# Tuning a nanobody against a ribonuclease P protein

The target was the ribonuclease P protein component from Lachnospiraceae.

Target sequence: MKNKDFQIIYKEGKSYANKYLVMYIRENNTDHNRLGISVSKKVGNSIVRHRLTRLIRESYRLQEEHFKRGLDIVVIAKNSAKGKSYHDIESALLHLGSLHEIIE

Starting nanobody, numbered sequentially along the chain: QVQLVESGGGSVQAGGSLRLSCAASGNTDDLLNMGWFRQGPGKEREGVASILLLVGFPYYTDSVKGRFTISQDNAKNTIYLQMNSLKPEDTAMYFCAGQETVHPDPLDVRYWQYWGRGTQVTVSS

Folding the sequences together gives this model.
Amino acid sequence: MKNKDFQIIYKEGKSYANKYLVMYIRENNTDHNRLGISVSKKVGNSIVRHRLTRLIRESYRLQEEHFKRGLDIVVIAKNSAKGKSYHDIESALLHLGSLHEIIE
Amino acid sequence: QVQLVESGGGSVQAGGSLRLSCAASGNTDDLLNMGWFRQGPGKEREGVASILLLVGFPYYTDSVKGRFTISQDNAKNTIYLQMNSLKPEDTAMYFCAGQETVHPDPLDVRYWQYWGRGTQVTVSS
């Protein structure tokens, strides 16, 4: 997902947040989903950011079959996500999917 | 438990510039958005600009696009509003605001939790 894609999603997408994550979604007029992940330098150093990115990506990869198709999805890690377990991140991701009503 | 303190207001002639600052303190870790709202004489408070803090994406009301720029300090607890090409219609009390969630309308006054005391901007013709 390119930087311009992120900008469009922030501008036009629907959003929810929970304790650990923020999720933006936007229809993309295709039959596939695309995932973007943003972890700010404010959250931590490169080790912290890479770990959070991997946890979000792996959670999505393992659960993506349950998501509606045709979506561009951006997940933003909040400061409170730092140090959380895979299960905490996966639970937060699925909760946002439920809030957006995109879990089938 | 979040405090917001505005500064930089004042009087200028039409066509002039001002830069507003807002410093956030307290339990700021959960802030997702900060922004600027204004209330002119006899008017309701309206959104001017806001910024999604974790990614730096700005939002503007139509009447200020191209004239105003919202930005944040790398320290993340301060936002700015650079106001150029000021008009008498921009005269208002300007309030800094903070939000711990997101909403489809990032300038809707109803969904903002924390408010500063405001700083006056007066633009004379």
């Amino acid at each position: 997902m390119k930087n311009k894609d992120f900008q469009i999603i922030y501008k036009e997408g629907k959003s929810y947040a929970n304790k650990y994550l923020v999720m933006y979604i936007r229809e993309n007029n295709t039959d596939h989903n695309r995932l973007g992940i943003s972890v700010s330098k404010k959250v931590g150093n490169s080790i912290v950011r890479h770990r959070l990115t991997r946890l979000i990506r792996e959670s999505y990869r393992l659960q993506e079959e349950h998501f509606k198709r045709g979506l561009d999805i951006v997940v933003i890690a909040k400061n409170s996500a730092k140090g959380k377990s895979y299960h905490d991140i996966e639970s937060a991701l699925l909760h946002l999917g439920s809030l957006h009503e995109i879990i089938e | 438990q979040v405090q917001l303190v505005e500064s930089g207001g004042g009087s200028v002639q039409a066509g002039g510039s001002l830069r507003l600052s807002c410093a956030a303190s307290g339990n700021t870790d959960d802030l997702l958005n900060m922004g600027w709202f204004r209330q002119g004489p006899g008017k309701e408070r309206e959104g001017v600009a806001s910024i999604l803090l974790l990614v730096g994406f700005p939002y503007y009301t139509d009447s200020v696009k191209g004239r105003f720029t919202i930005s944040q300090d790398n320290a993340k607890n301060t936002i700015y509003l650079q106001m150029n090409s000021l008009k008498p219609e921009d005269t208002a009390m300007y309030f800094c605001a903070g939000q711990e969630t997101v909403h489809p309308d990032p300038l809707d006054v109803r969904y903002w939790q924390y408010w500063g005391r405001g700083t006056q901007v007066t633009v004379s013709s």

Every structure and binding outcome here was predicted by computer rather than measured.

## CDR2 and the contacts around it

The first mutant combined D29R in CDR1 with L54W in CDR2. The nanobody's D29 had made a backbone hydrogen bond to target N79, while L54 lay against target I76 and K78. In this mutant, predicted recognition of the target was far poorer, so the starting design remained the reference, the best design so far. No reliable binding pose emerged. Tryptophan may have been too bulky, though the charge reversal could also have been responsible.

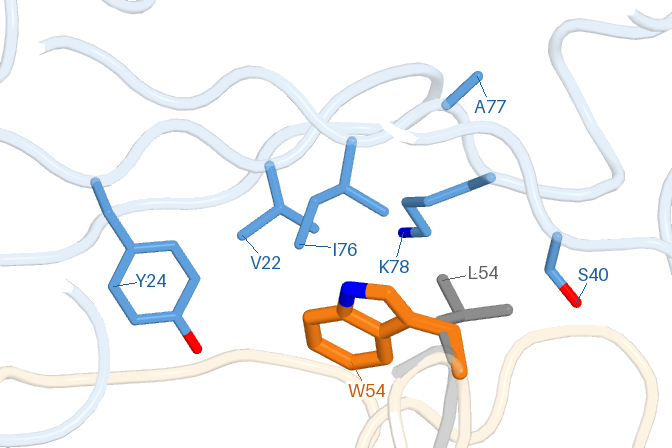
L54W near target I76 and K78, with the old side chain in gray, the new one in orange and target residues in blue. Dashes in these pictures mark polar contacts in a single prediction; a bond that most other predictions lack is treated as absent in the text.

Next came F57L and V102N. F57 had rested on Q7, Y10 and K11 of a target helix, and V102, in CDR3, on the target's strand residues S15, Y16 and V22. Relative to the reference, the pair was predicted to bind far worse. The complex could not be modelled with confidence, perhaps because one contact lost its aromatic ring while the other turned polar.

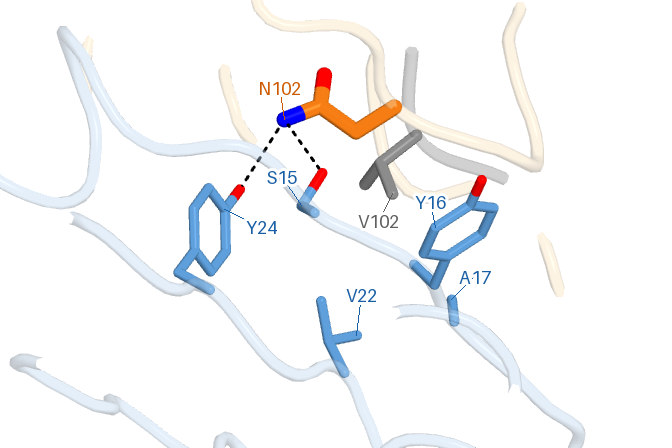
V102N beside target S15, Y16 and V22.

L32Y and L52P replaced two leucines, the first touching target V22 and K78, the second target Y24. Computed affinity declined steeply, and the nanobody's placement became uncertain. Proline restricts the backbone and may have distorted CDR2, but its effect could not be separated from the tyrosine's.

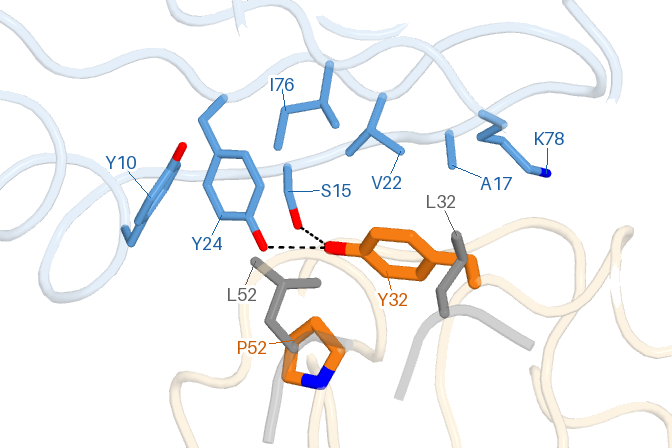
L32Y and L52P with target V22, Y24 and K78.

L52M changed the contact with target Y24 again, alongside L53D, where the leucine had formed a backbone hydrogen bond to target K42. The result was modelled as a much looser binder than the reference. M52 reached target V22, Y24 and I76, D53 formed a salt bridge with target K42, and nanobody P104 met target K14, while L32 lost target K78. These mostly added contacts did not explain so large a drop.

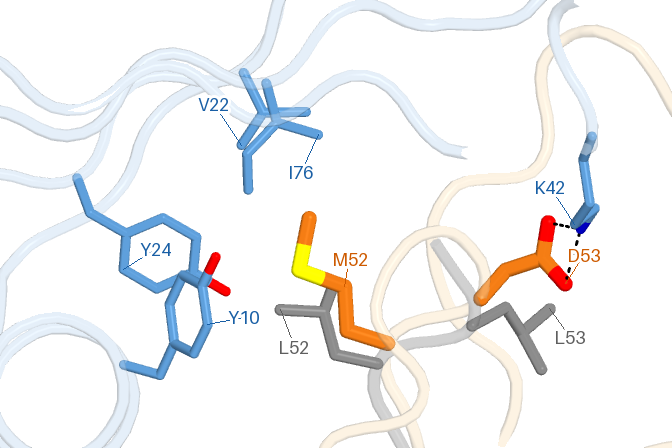
L52M and L53D among target V22, Y24, K42 and I76.

L52T and F57I put beta-branched side chains where leucine had met target Y24 and phenylalanine the target helix. Predicted recognition was much poorer, with no dependable pose. Side chains that fork close to the backbone may have lacked the reach or shape of the originals.

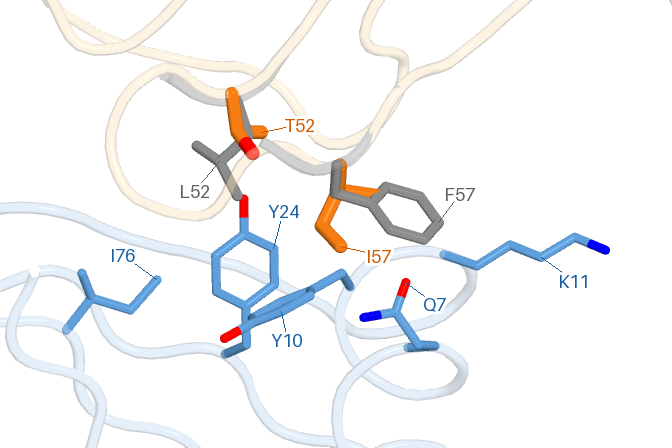
F57I and L52T, laid onto the earlier design's pose, near target Q7, Y10, K11 and Y24.

L32F was paired with Y59A. L32 had leaned on target V22 and K78, and Y59 had hydrogen-bonded to the backbone of target Y10. Compared with the reference, this mutant was expected to bind far worse. Its pose was unresolved, but alanine cannot supply tyrosine's side-chain hydrogen bond, and a rigid ring may have fitted poorly at position 32.

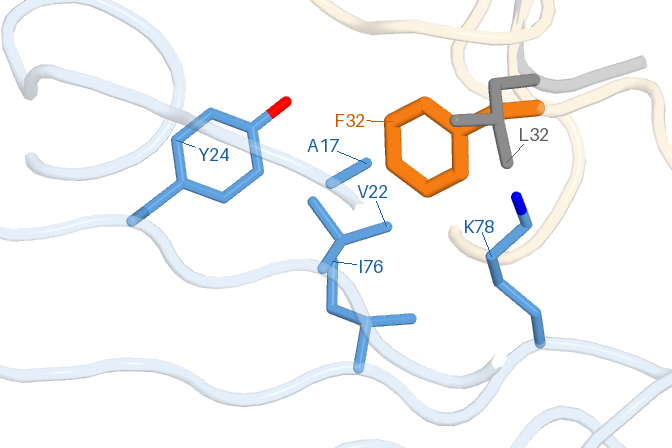
L32F beside target V22 and K78.

L52V and F57G trimmed the side chains facing target Y24 and the helix around target Y10, respectively. Predicted affinity fell sharply, and no convincing complex appeared. Glycine removed the ring altogether and probably loosened the loop, while valine offered less nonpolar surface than leucine.

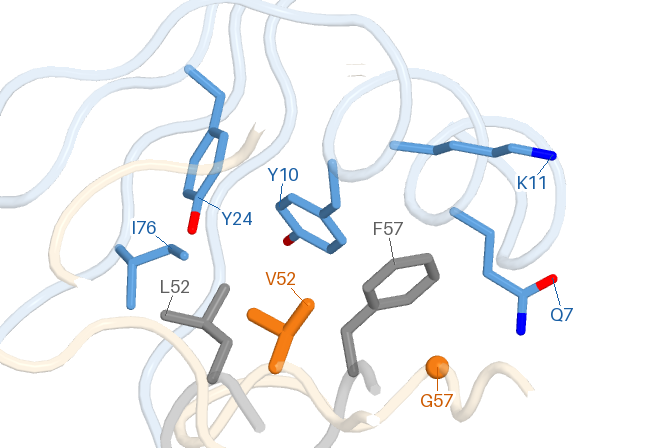
F57G and L52V facing target Q7, Y10, K11 and Y24.

L54A shortened the leucine on target I76 and K78, and Y59F removed the hydroxyl from the tyrosine bonded to target Y10's backbone. Together they gave a far looser predicted binder. A54 only grazed target S40 and I76, and F59 made little contact with target Y10 and K11. Nanobody V55 also lost target I76. A new hydrogen bond from nanobody N77 to target K42 apparently could not offset the thinner packing and the missing tyrosine bond.

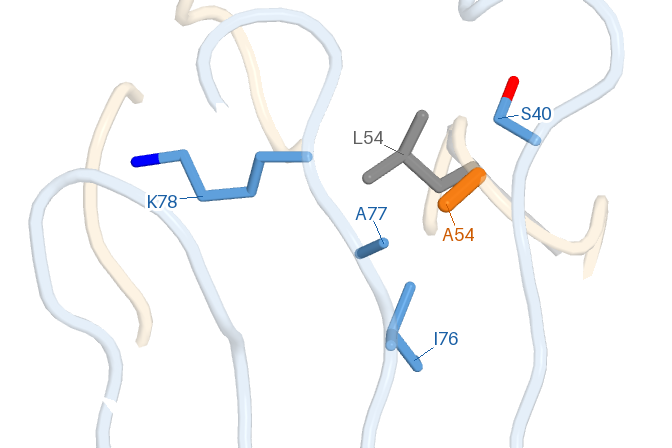
L54A near target S40, I76 and K78.

## CDR3 and the neighboring loops

T101S and V109P both lay in CDR3, where T101 had just brushed target A17 and V109 had no lasting contact. Predicted recognition was essentially intact, but the pair was not carried forward. Neither new residue touched the target consistently, which probably explained why even a proline was tolerated.

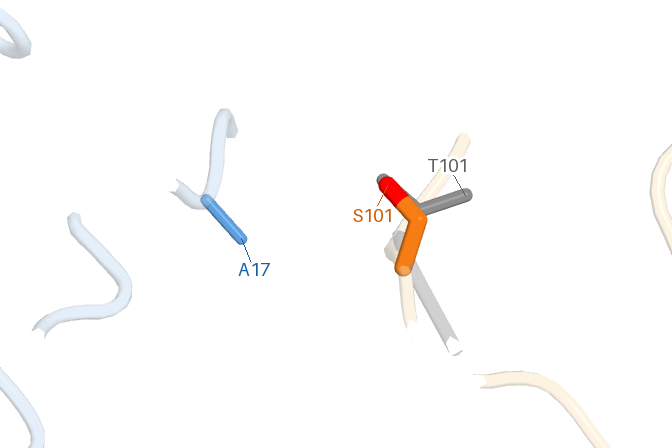
T101S near target A17.

F57L returned with V102I, altering the ring on the target helix and the valine on target S15, Y16 and V22. Relative to the reference, binding was predicted to be far worse, and there was no trustworthy pose. Both mutants containing F57L had now fared badly, casting suspicion on the lost ring, although both had also changed V102.

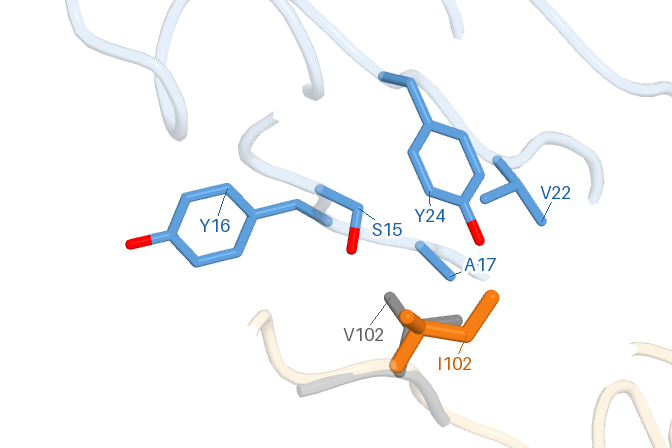
V102I beside target S15, Y16 and V22.

G56D and F57Y changed adjacent CDR2 residues. G56 had made no regular target contact, while F57 covered target Q7, Y10 and K11. Computed affinity improved, and this mutant became the reference. Y57 kept the same partners, and D56 found no stable one. Tyrosine preserved the ring while adding a polar tip, and aspartate may have suited the lysine-rich target, but the contacts did not show which mattered.

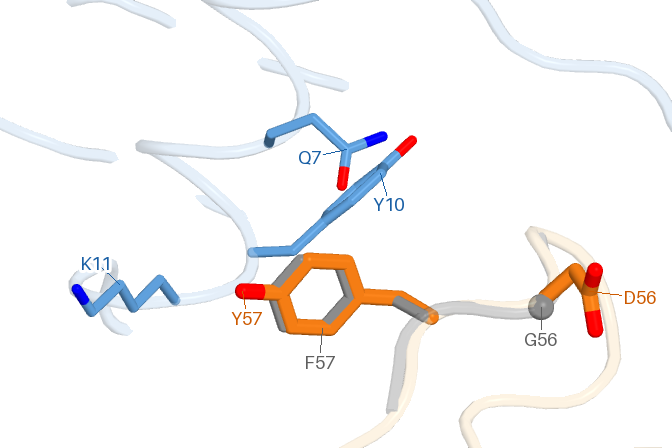
F57Y and G56D by target Q7, Y10 and K11.

On that background, L52D and V55T replaced the leucine by target Y24 and the valine against target Y10 and I76. The resulting nanobody was modelled as a much looser binder and could not be placed reliably. Burying a charge or a hydroxyl means stripping away water, a cost these largely nonpolar partners probably could not repay.

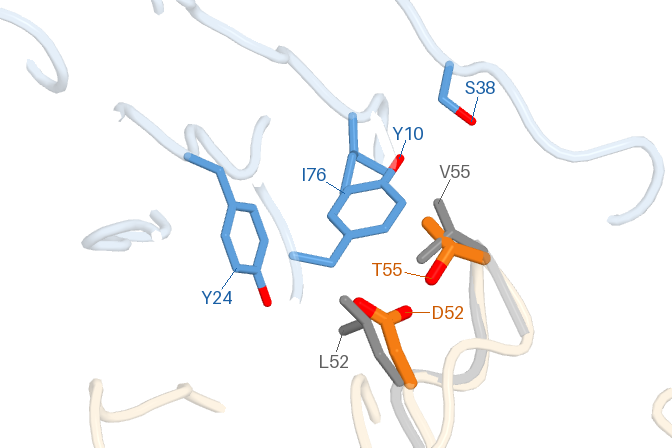
V55T and L52D, laid onto the earlier design's pose, near target Y10, Y24 and I76.

Q99R and W112Y changed two CDR3 residues with no persistent target contact. In this mutant, predicted recognition was better, and both replacements joined the reference. Neither new side chain engaged the target steadily, but nanobody V102 gained a backbone hydrogen bond to target S15, and H103 settled against target Y16. The pair may have worked indirectly, shaping CDR3 to lie along the target strand.

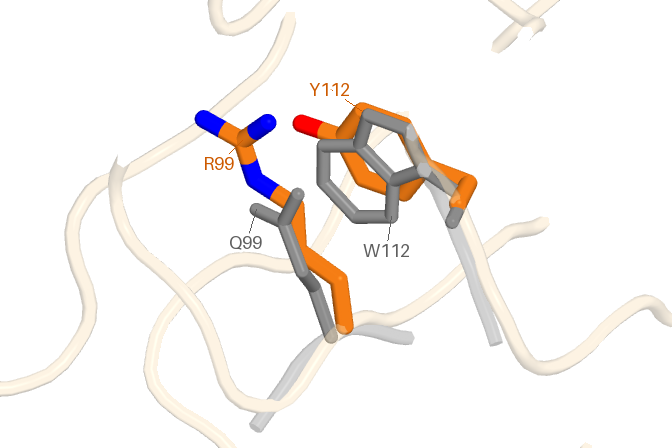
Q99R and W112Y, with no target residue close enough to be drawn.

N33I in CDR1 came with T101D in CDR3, and neither original residue held a contact with the target in the current reference. Relative to that design, the mutant was predicted to bind better, and it became the reference in turn. I33 and D101 also lacked stable target contacts, leaving the gain unexplained. Altered loop shape or longer-range charge attraction were possibilities.

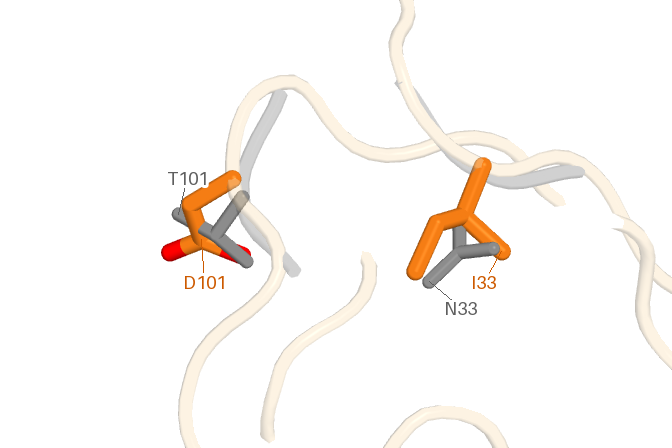
T101D and N33I, with no target residue near enough to show.

## The patch around target I76 and K78

L54N and V55A replaced the leucine on target I76 and K78 and the valine on target Y10 and I76. Predicted affinity declined, though less drastically than in the earlier losses. N54 lay against target S40 and hydrogen-bonded to the backbone of target A77, while A55 retained only target Y10. Both had let go of target I76, suggesting that the new polar bond was worth less than the hydrophobic packing.

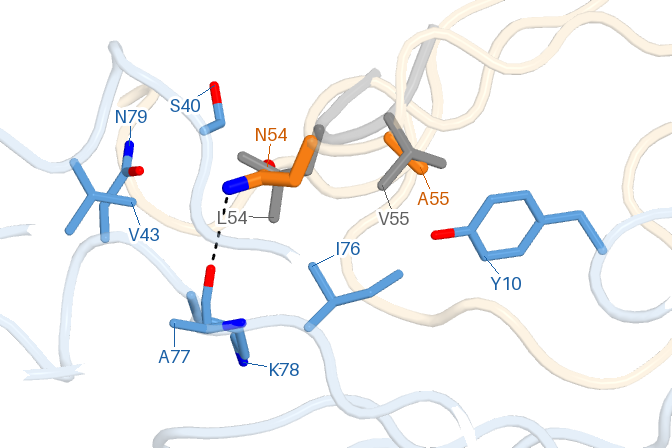
L54N and V55A among target Y10, S40, I76 and A77.

L32Y and L54I changed the two leucines sharing target K78, with L32 also touching target V22 and L54 target I76. The result was a far looser predicted binder than the reference. Both new residues kept those partners, yet nanobody L52 lost its contact with target Y10. A change in shape may have unsettled nearby packing, though the contacts hardly accounted for the size of the loss.

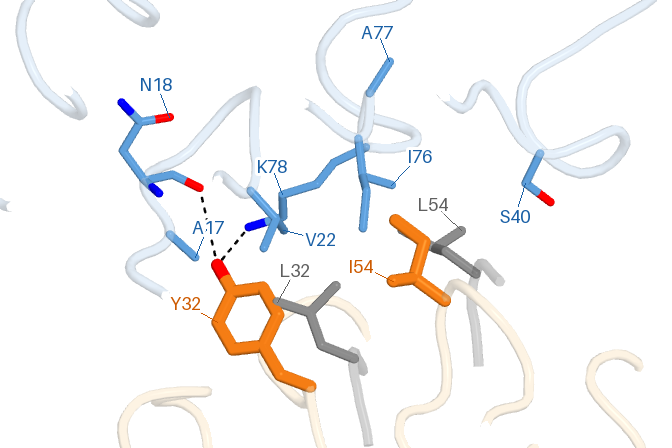
L54I and L32Y near target V22, I76 and K78.

V55M and Y57W enlarged the valine on target Y10 and I76 and the tyrosine on target Q7, Y10 and K11. Predicted recognition was far poorer, and the pose shifted. M55 now met target S38 and I76, and W57 target F6, Y10 and V74. Nanobody I33, S50 and L52 gained interactions with target Y10, but D29 and Y59 lost their hydrogen bonds to the target, and L32 left target K78. The extra bulk probably pushed the nanobody out of its seat.

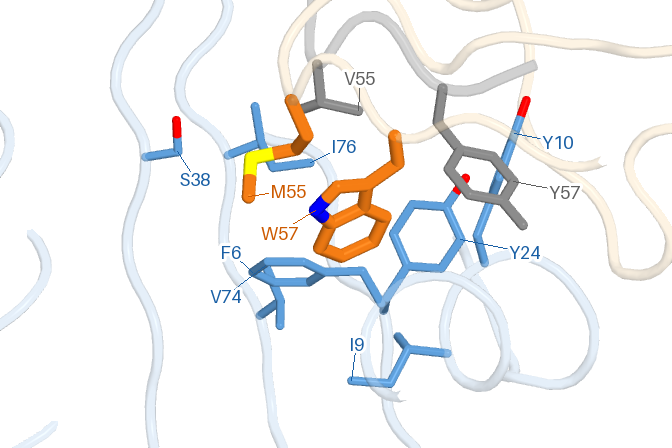
Y57W and V55M with target F6, Y10, S38, V74 and I76.

## The whole interface

The best design carried N33I, G56D, F57Y, Q99R, T101D and W112Y. It was predicted to bind far better than the starting nanobody, with a confidently modelled interface.

Final sequence: QVQLVESGGGSVQAGGSLRLSCAASGNTDDLLIMGWFRQGPGKEREGVASILLLVDYPYYTDSVKGRFTISQDNAKNTIYLQMNSLKPEDTAMYFCAGREDVHPDPLDVRYYQYWGRGTQVTVSS

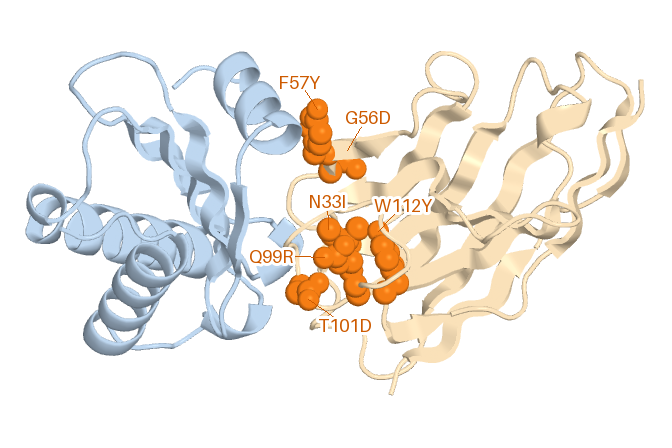
The final complex, with the target in pale blue, the nanobody in pale orange and side chains that differ from the start as orange spheres.

The predictions favored modestly sized aliphatic side chains across the target's nonpolar surface: L32 on target V22 and K78, L52 on target Y10 and Y24, L54 on target I76 and K78, and V55 on target Y10 and I76. Against the target helix, they favored phenylalanine or tyrosine at nanobody position 57, with Y59 bonding to the backbone of target Y10. In CDR3, V102 and H103 held the target strand at S15 and Y16. Hydrogen bonds from D29 to target N79 and from Q72 to target K42 added polar anchors.

The predicted gains came from pairs that preserved this core and mostly changed residues outside direct contact, although no single replacement could be credited. Mutants that shrank core side chains, made them much bulkier, changed their branching or swapped aliphatic ones for polar ones all fared worse, even when they gained a salt bridge or hydrogen bond. For this target, the predictions favored avoiding such changes and varying the loop residues around the core.